# A nanobody against the helical face of an Hsp70 protein

The target is an Hsp70 family chaperone from Campylobacterales, and the sequence used here may represent just one domain. The site is a helical surface that mixes small and nonpolar side chains with polar and charged ones.

Target sequence: GLSDSEIEKMVKDAELHKEEDARKKEVIEARNQADSLAHQTQKSLDEHKTNLNENDANEIQNAINALKECVKNDNATKVELEDKTKLLAQAAQKLGEAMANKNNAEQPKKKDDDVIDAEVE

The binder is a nanobody of 118 residues, starting from this sequence: QVQLVEYGGGSVQAGGYLRLSCVASGSISDLFSVGWYRQAPGKERELVASIFFFGLPLYADSVKGRFTISRDNAKNTVYLQMNSLKPEDTAVYYCAALDFGPGVKRYWGQGTQVTVSS

This is the structural model for those sequences.
Amino acid sequence: GLSDSEIEKMVKDAELHKEEDARKKEVIEARNQADSLAHQTQKSLDEHKTNLNENDANEIQNAINALKECVKNDNATKVELEDKTKLLAQAAQKLGEAMANKNNAEQPKKKDDDVIDAEVE
Amino acid sequence: QVQLVEYGGGSVQAGGYLRLSCVASGSISDLFSVGWYRQAPGKERELVASIFFFGLPLYADSVKGRFTISRDNAKNTVYLQMNSLKPEDTAVYYCAALDFGPGVKRYWGQGTQVTVSS
């Protein structure tokens, strides 16, 4: 039969495989998330860049490009992917706010300027 | 259309803490982001923290390390844990959501007052 030390080694080896698989899954998920955000943001930027000043549009494009380069790098770490994804998400927030503000301007009833009352909308 | 209601505002001494809640009338998992803005008297409204649909948080530099944003999709609620509060944090705090559905839409809550006394 198996000794206590043999059983302990088998348990440790199984735990190491589980941890390795989890880390691989985390990188794959980070890469897929980064790719999805880059694609979605590029499409929104292309459709709406005339609503942005040139500096904001360039900032967003640069963040998209940097993230796409990171995604193409087979050796990119989870942290590198997440850091670039965070930078792009920050830029995309600006894009979304700029477009939401344009919709408000086209509807002169400016809830944000007069009263903040989400219970009415 | 999404309705947002803030809870948890109040008065606290400097160094204290508060936890704000933003409850949405619909699923927050479909929103691009949900977050918190604040506005002090005579100042422009500024972003405090936001959490994106894929779980990543974003913080203003002035609150990093002190505030934590989180979400509970089952309760359609976003939380802002505010620690180590300073008088400079005194403001009306607004929950806001950004929806990238057909047309880009932004929803605001009514706001909740946070007052930090020295």

Numbering runs sequentially along each chain and follows no antibody scheme. Every structure here, like every gain, loss or lack of change in binding, is computed rather than measured.

One side of the target's site runs from Gln33 to His48, the other from Thr85 to Asn103. At the start, the binder's CDR2 lies over Leu37 and the stretch from Thr85 to Gln93, CDR1 meets Ala92 and Gln93, and CDR3 covers Gly96 to Asn103. Each candidate is made from, and compared with, the best design so far, called the parent sequence.

## CDR3 and the neighbouring loops

The first candidate combines L98Y and R106H in CDR3. Leu98 rests on the target's Gly96, while Arg106 only grazes its Glu97, Ala100 and Asn104. Predicted affinity is lower, and the complex cannot be placed reliably. A glycine lets a partner come close to the helix backbone, so tyrosine may be too bulky there, though losing the arginine could matter too.

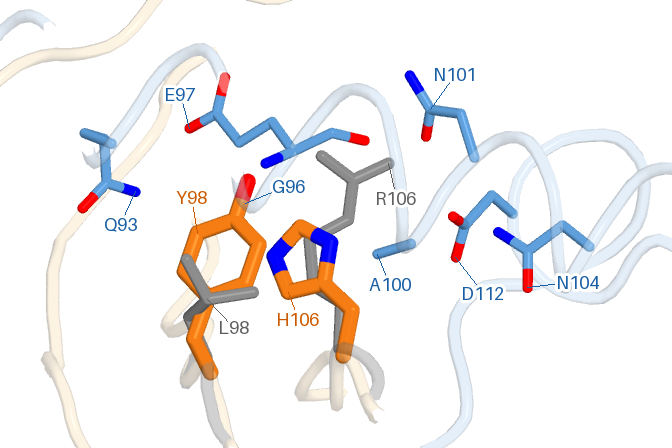
L98Y and R106H overlaid on the parent's pose near the target's Gly96 and Glu97, with old side chains gray, new ones orange and target residues blue. Here and below, any dashes link polar atoms that lie close in one sampled model; the discussion ignores those that don't recur across predictions.

Next come F53I and V104M. Phe53 brushes the target's Gln40; Val104 packs against its Gly96, Met99 and Ala100 and makes a backbone hydrogen bond to its Asn103. The pair is predicted to impair binding. With no dependable structure, either the lost ring or the longer methionine could be responsible.

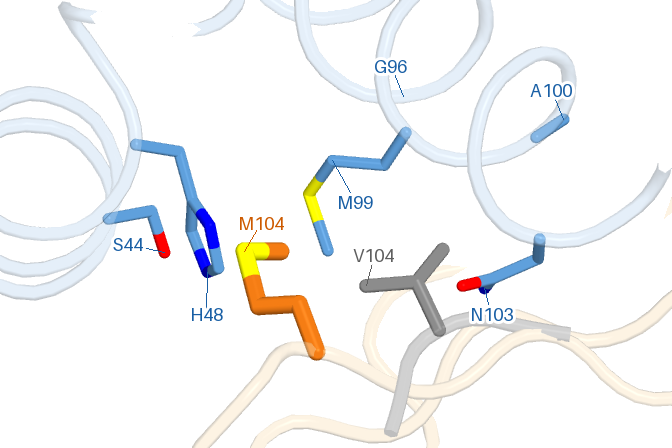
V104M beside the target's Gly96, Met99, Ala100 and Asn103.

S33L and F100R replace a serine that hydrogen-bonds to the target's Gln93 and a phenylalanine lying on its Gly96. This candidate is a poorer predicted binder, with no clear docking arrangement. Leucine has no hydroxyl to offer, and arginine puts a charge where a nonpolar ring sat, so both are plausible costs.

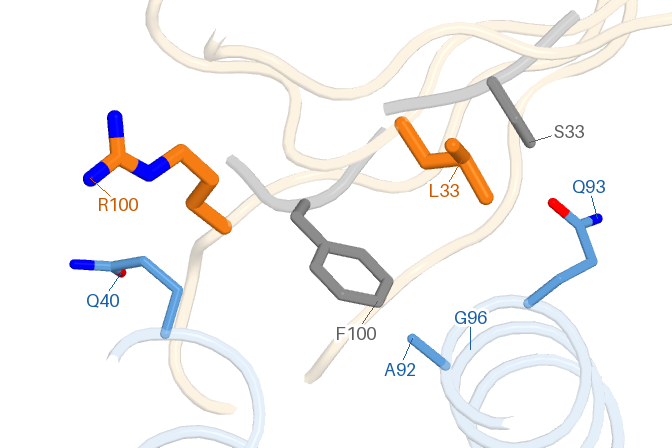
F100R and S33L with the target's Gln40, Ala92, Gln93 and Gly96.

Another candidate joins F32L, V104M and K105Y. Phe32 contacts the target's Ala92, Val104 sits by Gly96 and Met99 as before, and Lys105 skims the target's Ala100. Predicted binding is weaker, and the geometry is uncertain. Methionine at 104 has now appeared in two weaker candidates, but never alone.

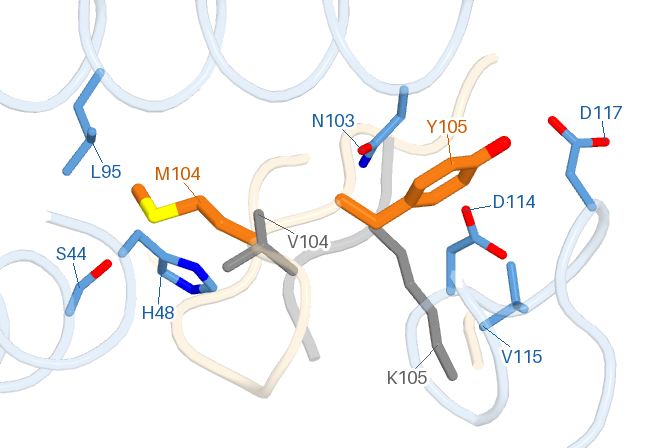
V104M and K105Y with target residues including Ser44, His48 and Asn103.

F52Y, L56M and L98T alter three nonpolar contacts: Phe52 on the target's Ala89 and Gln93, Leu56 on Thr85 and Lys86, and Leu98 on Gly96. By the model, this candidate is less likely to bind. No trustworthy complex emerges, though burying new hydroxyls without partners could be unfavorable.

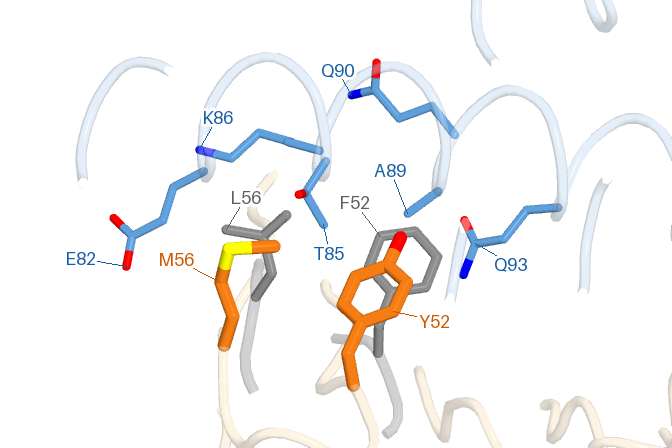
F52Y and L56M near the target's Thr85, Lys86, Ala89 and Gln93.

S50G removes a light touch on the target's Gln93, while V104I enlarges the valine beside Gly96 and Met99. Predicted affinity is about the same, so the parent sequence stays. The binder shifts, and Gly50 makes no consistent contact. Ile104 packs against the target's His48, Gly96 and Met99 and keeps the backbone bond to Asn103, suggesting room for an extra methyl group.

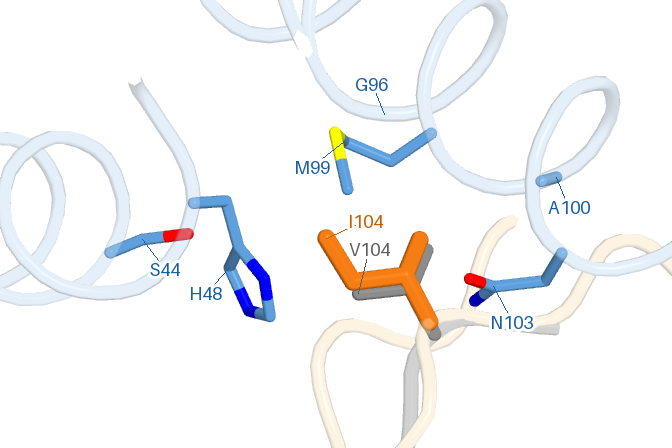
V104I among the target's His48, Gly96, Met99 and Asn103.

L98D places an acid where leucine meets the target's Gly96, and Y107W enlarges a residue with no regular target contact. Predicted binding is weaker, without a credible pose. A carboxylate would be costly to bury and could be repelled by the target's Glu97, although the tryptophan cannot be excluded.

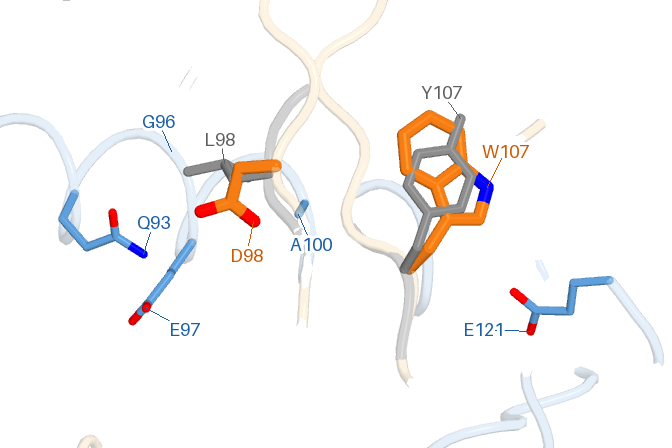
L98D and Y107W overlaid on the parent's pose near the target's Gln93, Gly96 and Glu97.

P57T changes a proline at the edge of the target's Lys86, and V104G strips away the side chain on Gly96 and Met99. Predicted binding is essentially unchanged, and neither is kept. Thr57 has no lasting contact and Gly104 only grazes Met99. As the binder moves, Ser33 loses its bond to Gln93 and Phe100 trades Gly96 for His48, while Leu47 reaches the target's Gln93 and Arg106 its Ala100. These new contacts may offset the losses.

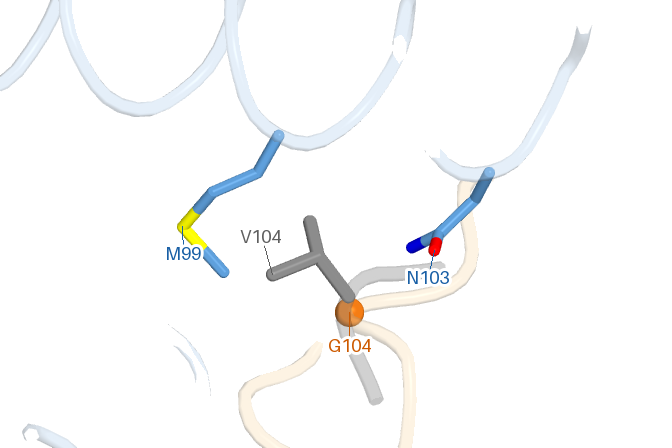
V104G, with the earlier binder overlaid on the new pose, beside the target's Met99 and Asn103.

## CDR2 and the surface around Leu37

L58V, on its own, shortens a side chain that packs against the target's Gln90. Predicted affinity is much higher, and this becomes the parent sequence. Val58 hardly reaches Gln90, so its own contacts do not explain the gain. The binder repositions, which may matter more: its Phe53 now packs on the target's Leu37, and Val104 also reaches His48.

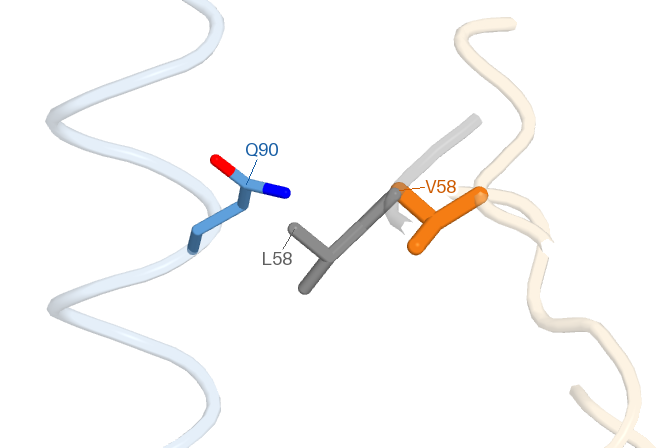
L58V next to the target's Gln90.

F53I, now tested singly, replaces that ring on the target's Leu37. The result is a far poorer predicted binder with no reliable placement. Isoleucine is also hydrophobic, so the likely requirement is the shape and reach of the phenyl ring.

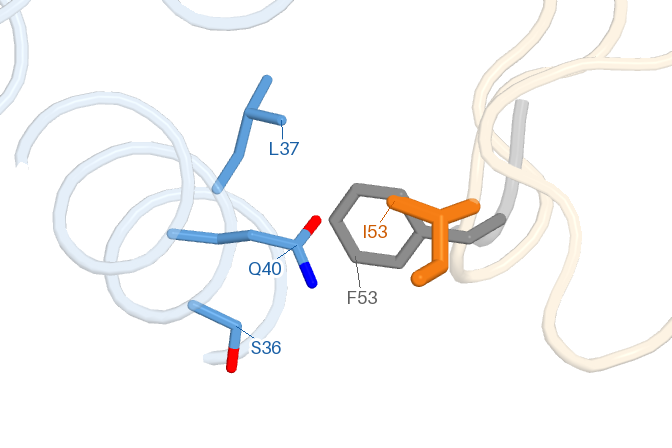
F53I with the target's Ser36, Leu37 and Gln40.

F53L, L56E and V104I change the binder's contacts with the target's Leu37, Lys86 and the patch around Met99, respectively. Together they are predicted to impair binding severely, and the pose is unresolved. Glutamate could in principle pair with Lys86, and Ile104 was tolerated earlier, so suspicion falls mainly on the missing ring.

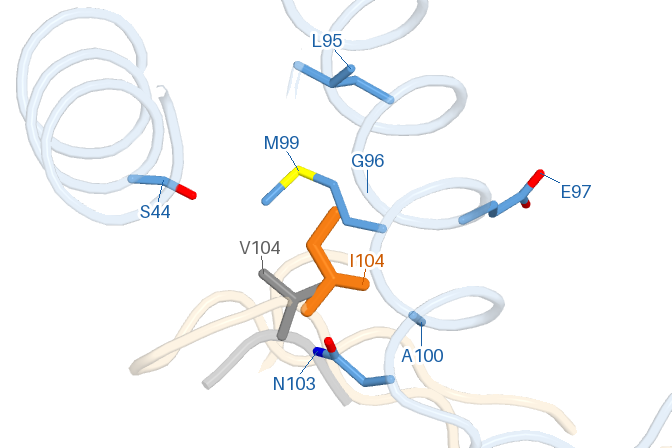
V104I overlaid on the parent's pose near the target's Gly96, Met99 and Asn103.

The next replacements are F54N and G103T. Phe54 packs against the target's Gln33, Leu37, Thr85 and Ala89, with a backbone hydrogen bond to Gln33; Gly103 just reaches His48. Predicted binding is stronger, and both are carried forward. Asn54 gives up the packing but keeps that bond and adds one from its side chain to the backbone of Gln33. Thr103 lightly touches the target's His48 and Asn103, and Leu56 regains Thr85. A compact amide may suit this polar edge, though the threonine could share the credit.

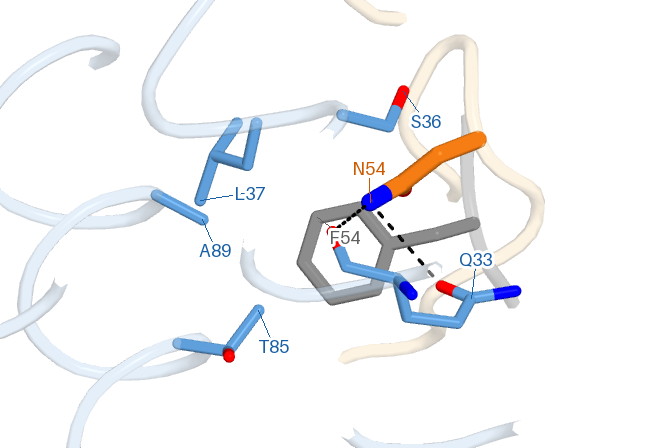
F54N with the target's Gln33, Ser36, Leu37, Thr85 and Ala89.

## Across the two helical stretches

F32Y, L56T and P102R touch all three loops. Phe32 packs on the target's Leu37 and Ala92, Leu56 on Thr85 and Lys86, and Pro102 skims Glu47 and His48. Predicted affinity is higher, and all three enter the parent sequence. Tyr32 keeps the ring's packing and adds a hydrogen bond to the target's Thr41. Thr56 retains Thr85, Arg102 grazes His48, and in the shifted pose the backbone of Phe100 bonds to the target's Ser44. A hydroxyl gained without sacrificing packing is an attractive explanation, but it is not isolated.

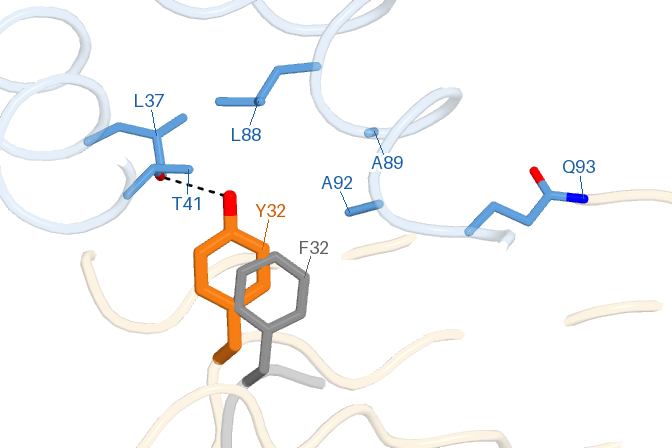
F32Y near the target's Leu37, Thr41 and Ala92.

F53M and R102P replace the ring now packed on the target's Leu37 and Gln40 and the arginine skimming His48. Predicted binding is much weaker. The binder moves, with Met53 off Leu37 and scarcely touching Gln40, while Pro102 grazes His48 as arginine did. The contacts point to position 53, where a flexible chain probably substitutes poorly for a flat ring.

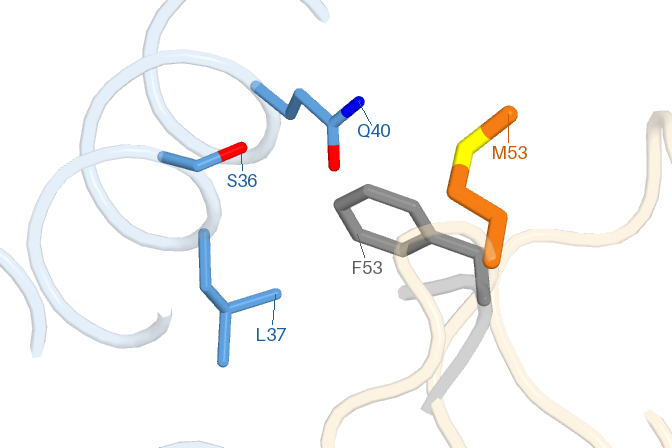
F53M beside the target's Ser36, Leu37 and Gln40.

N54S shortens the side chain bonded to the backbone of the target's Gln33, and R106A removes slight contacts with Gln93 and Glu97. The model makes this candidate much less likely to bind and gives no firm structure. Serine may not reach the same backbone group, and alanine offers little surface toward Glu97.

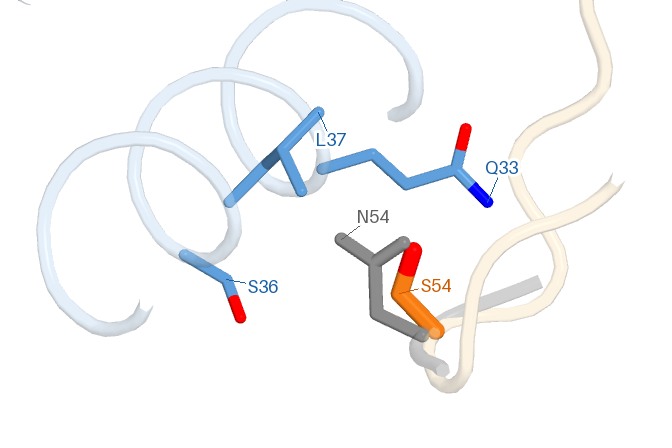
N54S overlaid on the parent's pose with the target's Gln33, Ser36 and Leu37.

F53L, L98V and V104S shrink three side chains. Phe53 lies on the target's Leu37 and Gln40, Leu98 brushes Ala92 and Gly96, and Val104 packs on His48, Gly96 and Met99. Predicted affinity is far lower. Leu53 keeps only Gln40, Val98 packs on Ala92 and Gln93, and Ser104 makes only glancing contacts. The displaced binder gains contacts with the target's Gln33, Ser36 and Lys86, but its Phe100 loses Ser44 and His48. Thinner packing on both sides of the site is a plausible cause.

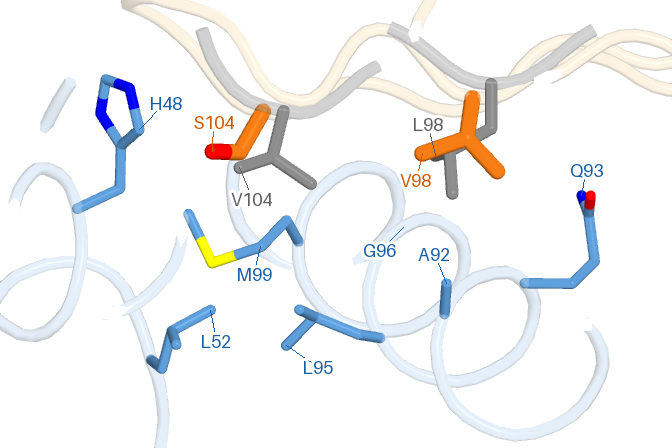
V104S and L98V near the target's His48, Ala92, Gly96 and Met99.

V58L restores the original leucine where valine now packs on the target's Ala89, and R106L replaces the arginine brushing Gln93 and Glu97. The combination is predicted to improve binding and becomes the parent sequence. Leu58 covers Ala89 and Gln90, Leu106 packs on Glu97, presumably along its carbon stem, and Thr103 settles against the target's Asn103. Meanwhile Tyr32 leaves Leu37, and Phe100 loses His48 and its bond to Ser44. Since shortening residue 58 helped earlier, either its best size depends on the surroundings or Leu106 supplies the gain.

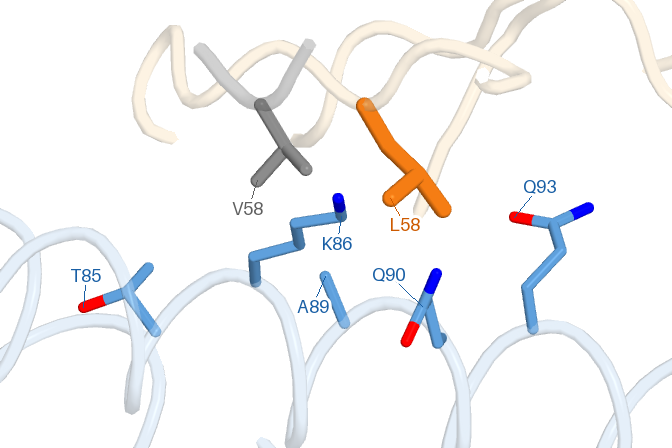
V58L with the target's Lys86, Ala89, Gln90 and Gln93.

Y32V and S33V both fall in CDR1. Tyr32 packs on the target's Gln40 and Ala92 and bonds to Thr41, while Ser33 bonds to Gln93. This is a much poorer predicted binder, with no convincing complex. Valine side chains can make neither hydrogen bond and cannot match tyrosine's reach, which probably explains the loss.

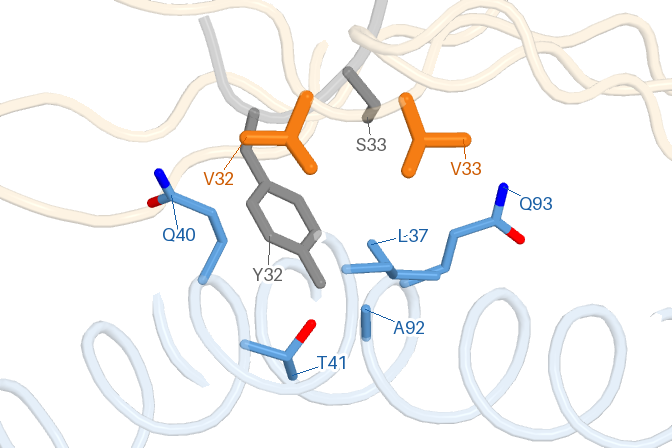
Y32V and S33V near the target's Gln40, Thr41, Ala92 and Gln93.

F53Y adds a hydroxyl to the ring on the target's Ser36, Leu37 and Gln40, and L98F enlarges the leucine on Gln93 and Gly96. Predicted binding is far weaker. Tyr53 bonds to the side chain and backbone of Ser36 and keeps Gln40, but leaves Leu37; Phe98 retains only Gly96. As the binder shifts, Tyr32, Phe100 and Thr103 lose packing on the target's Gln40, Gly96 and Asn103, respectively. The new hydrogen bonds apparently do not repay the lost fit, whichever replacement causes it.

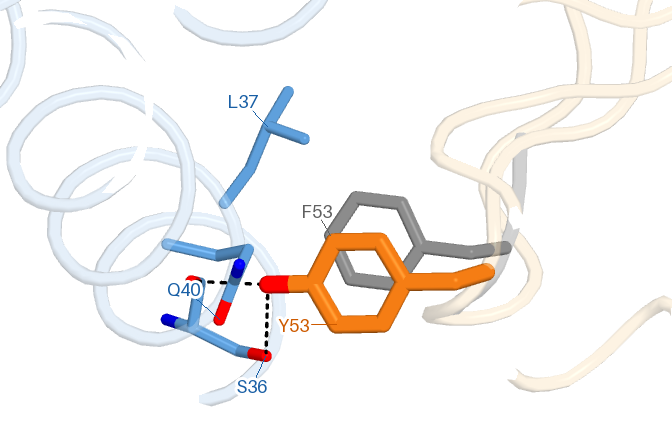
F53Y with the target's Ser36, Leu37 and Gln40.

## The assembled interface

The best design overall carries F32Y, F54N, L56T, P102R, G103T and R106L, with position 58 back at leucine. Its predicted binding is much stronger than that of the starting design, and its interface is modelled with confidence.

Final sequence: QVQLVEYGGGSVQAGGYLRLSCVASGSISDLYSVGWYRQAPGKERELVASIFFNGTPLYADSVKGRFTISRDNAKNTVYLQMNSLKPEDTAVYYCAALDFGRTVKLYWGQGTQVTVSS

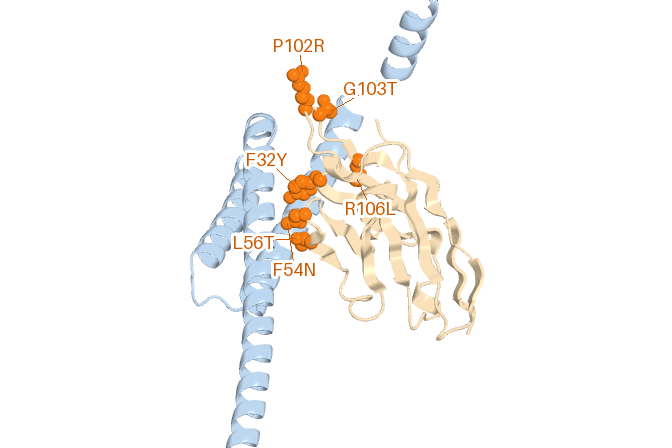
The whole final complex, with the target pale blue, the binder pale orange and side chains that differ from the start as orange spheres.

## What this target wants

The predictions favor close nonpolar packing supported by well-placed hydrogen bonds. The clearest preference is for phenylalanine at binder position 53, over the target's Leu37: every candidate with isoleucine, leucine, methionine or tyrosine there has lower predicted affinity, although only isoleucine is tested alone. Nearby, the model favors Tyr32 reaching the target's Thr41 and Asn54 bonding to the backbone of Gln33, each introduced alongside other replacements.

The target's Gln93 takes hydrogen bonds from the binder's Ser33, Tyr37 and Ser50, while Phe52 covers its Leu37 and Ala89. Around the target's Gly96, the favored cover is Leu98, Phe100 and Val104. Position 104 allows some latitude, whereas no candidate altering 98 keeps its predicted affinity. Aliphatic side chains suit 58, beside the target's Ala89 and Gln90, and apparently 106, beside its Glu97. At the rim, the binder's Asp61 forms a salt bridge with the target's Lys86, though its Lys64 leaves a like charge close by.

The predictions argue against putting charges over Gly96, stripping the CDR1 hydroxyls, or trading the packing on Leu37 for extra hydrogen bonds. Because the binder shifts readily, they favor judging each replacement by its effect on the whole interface.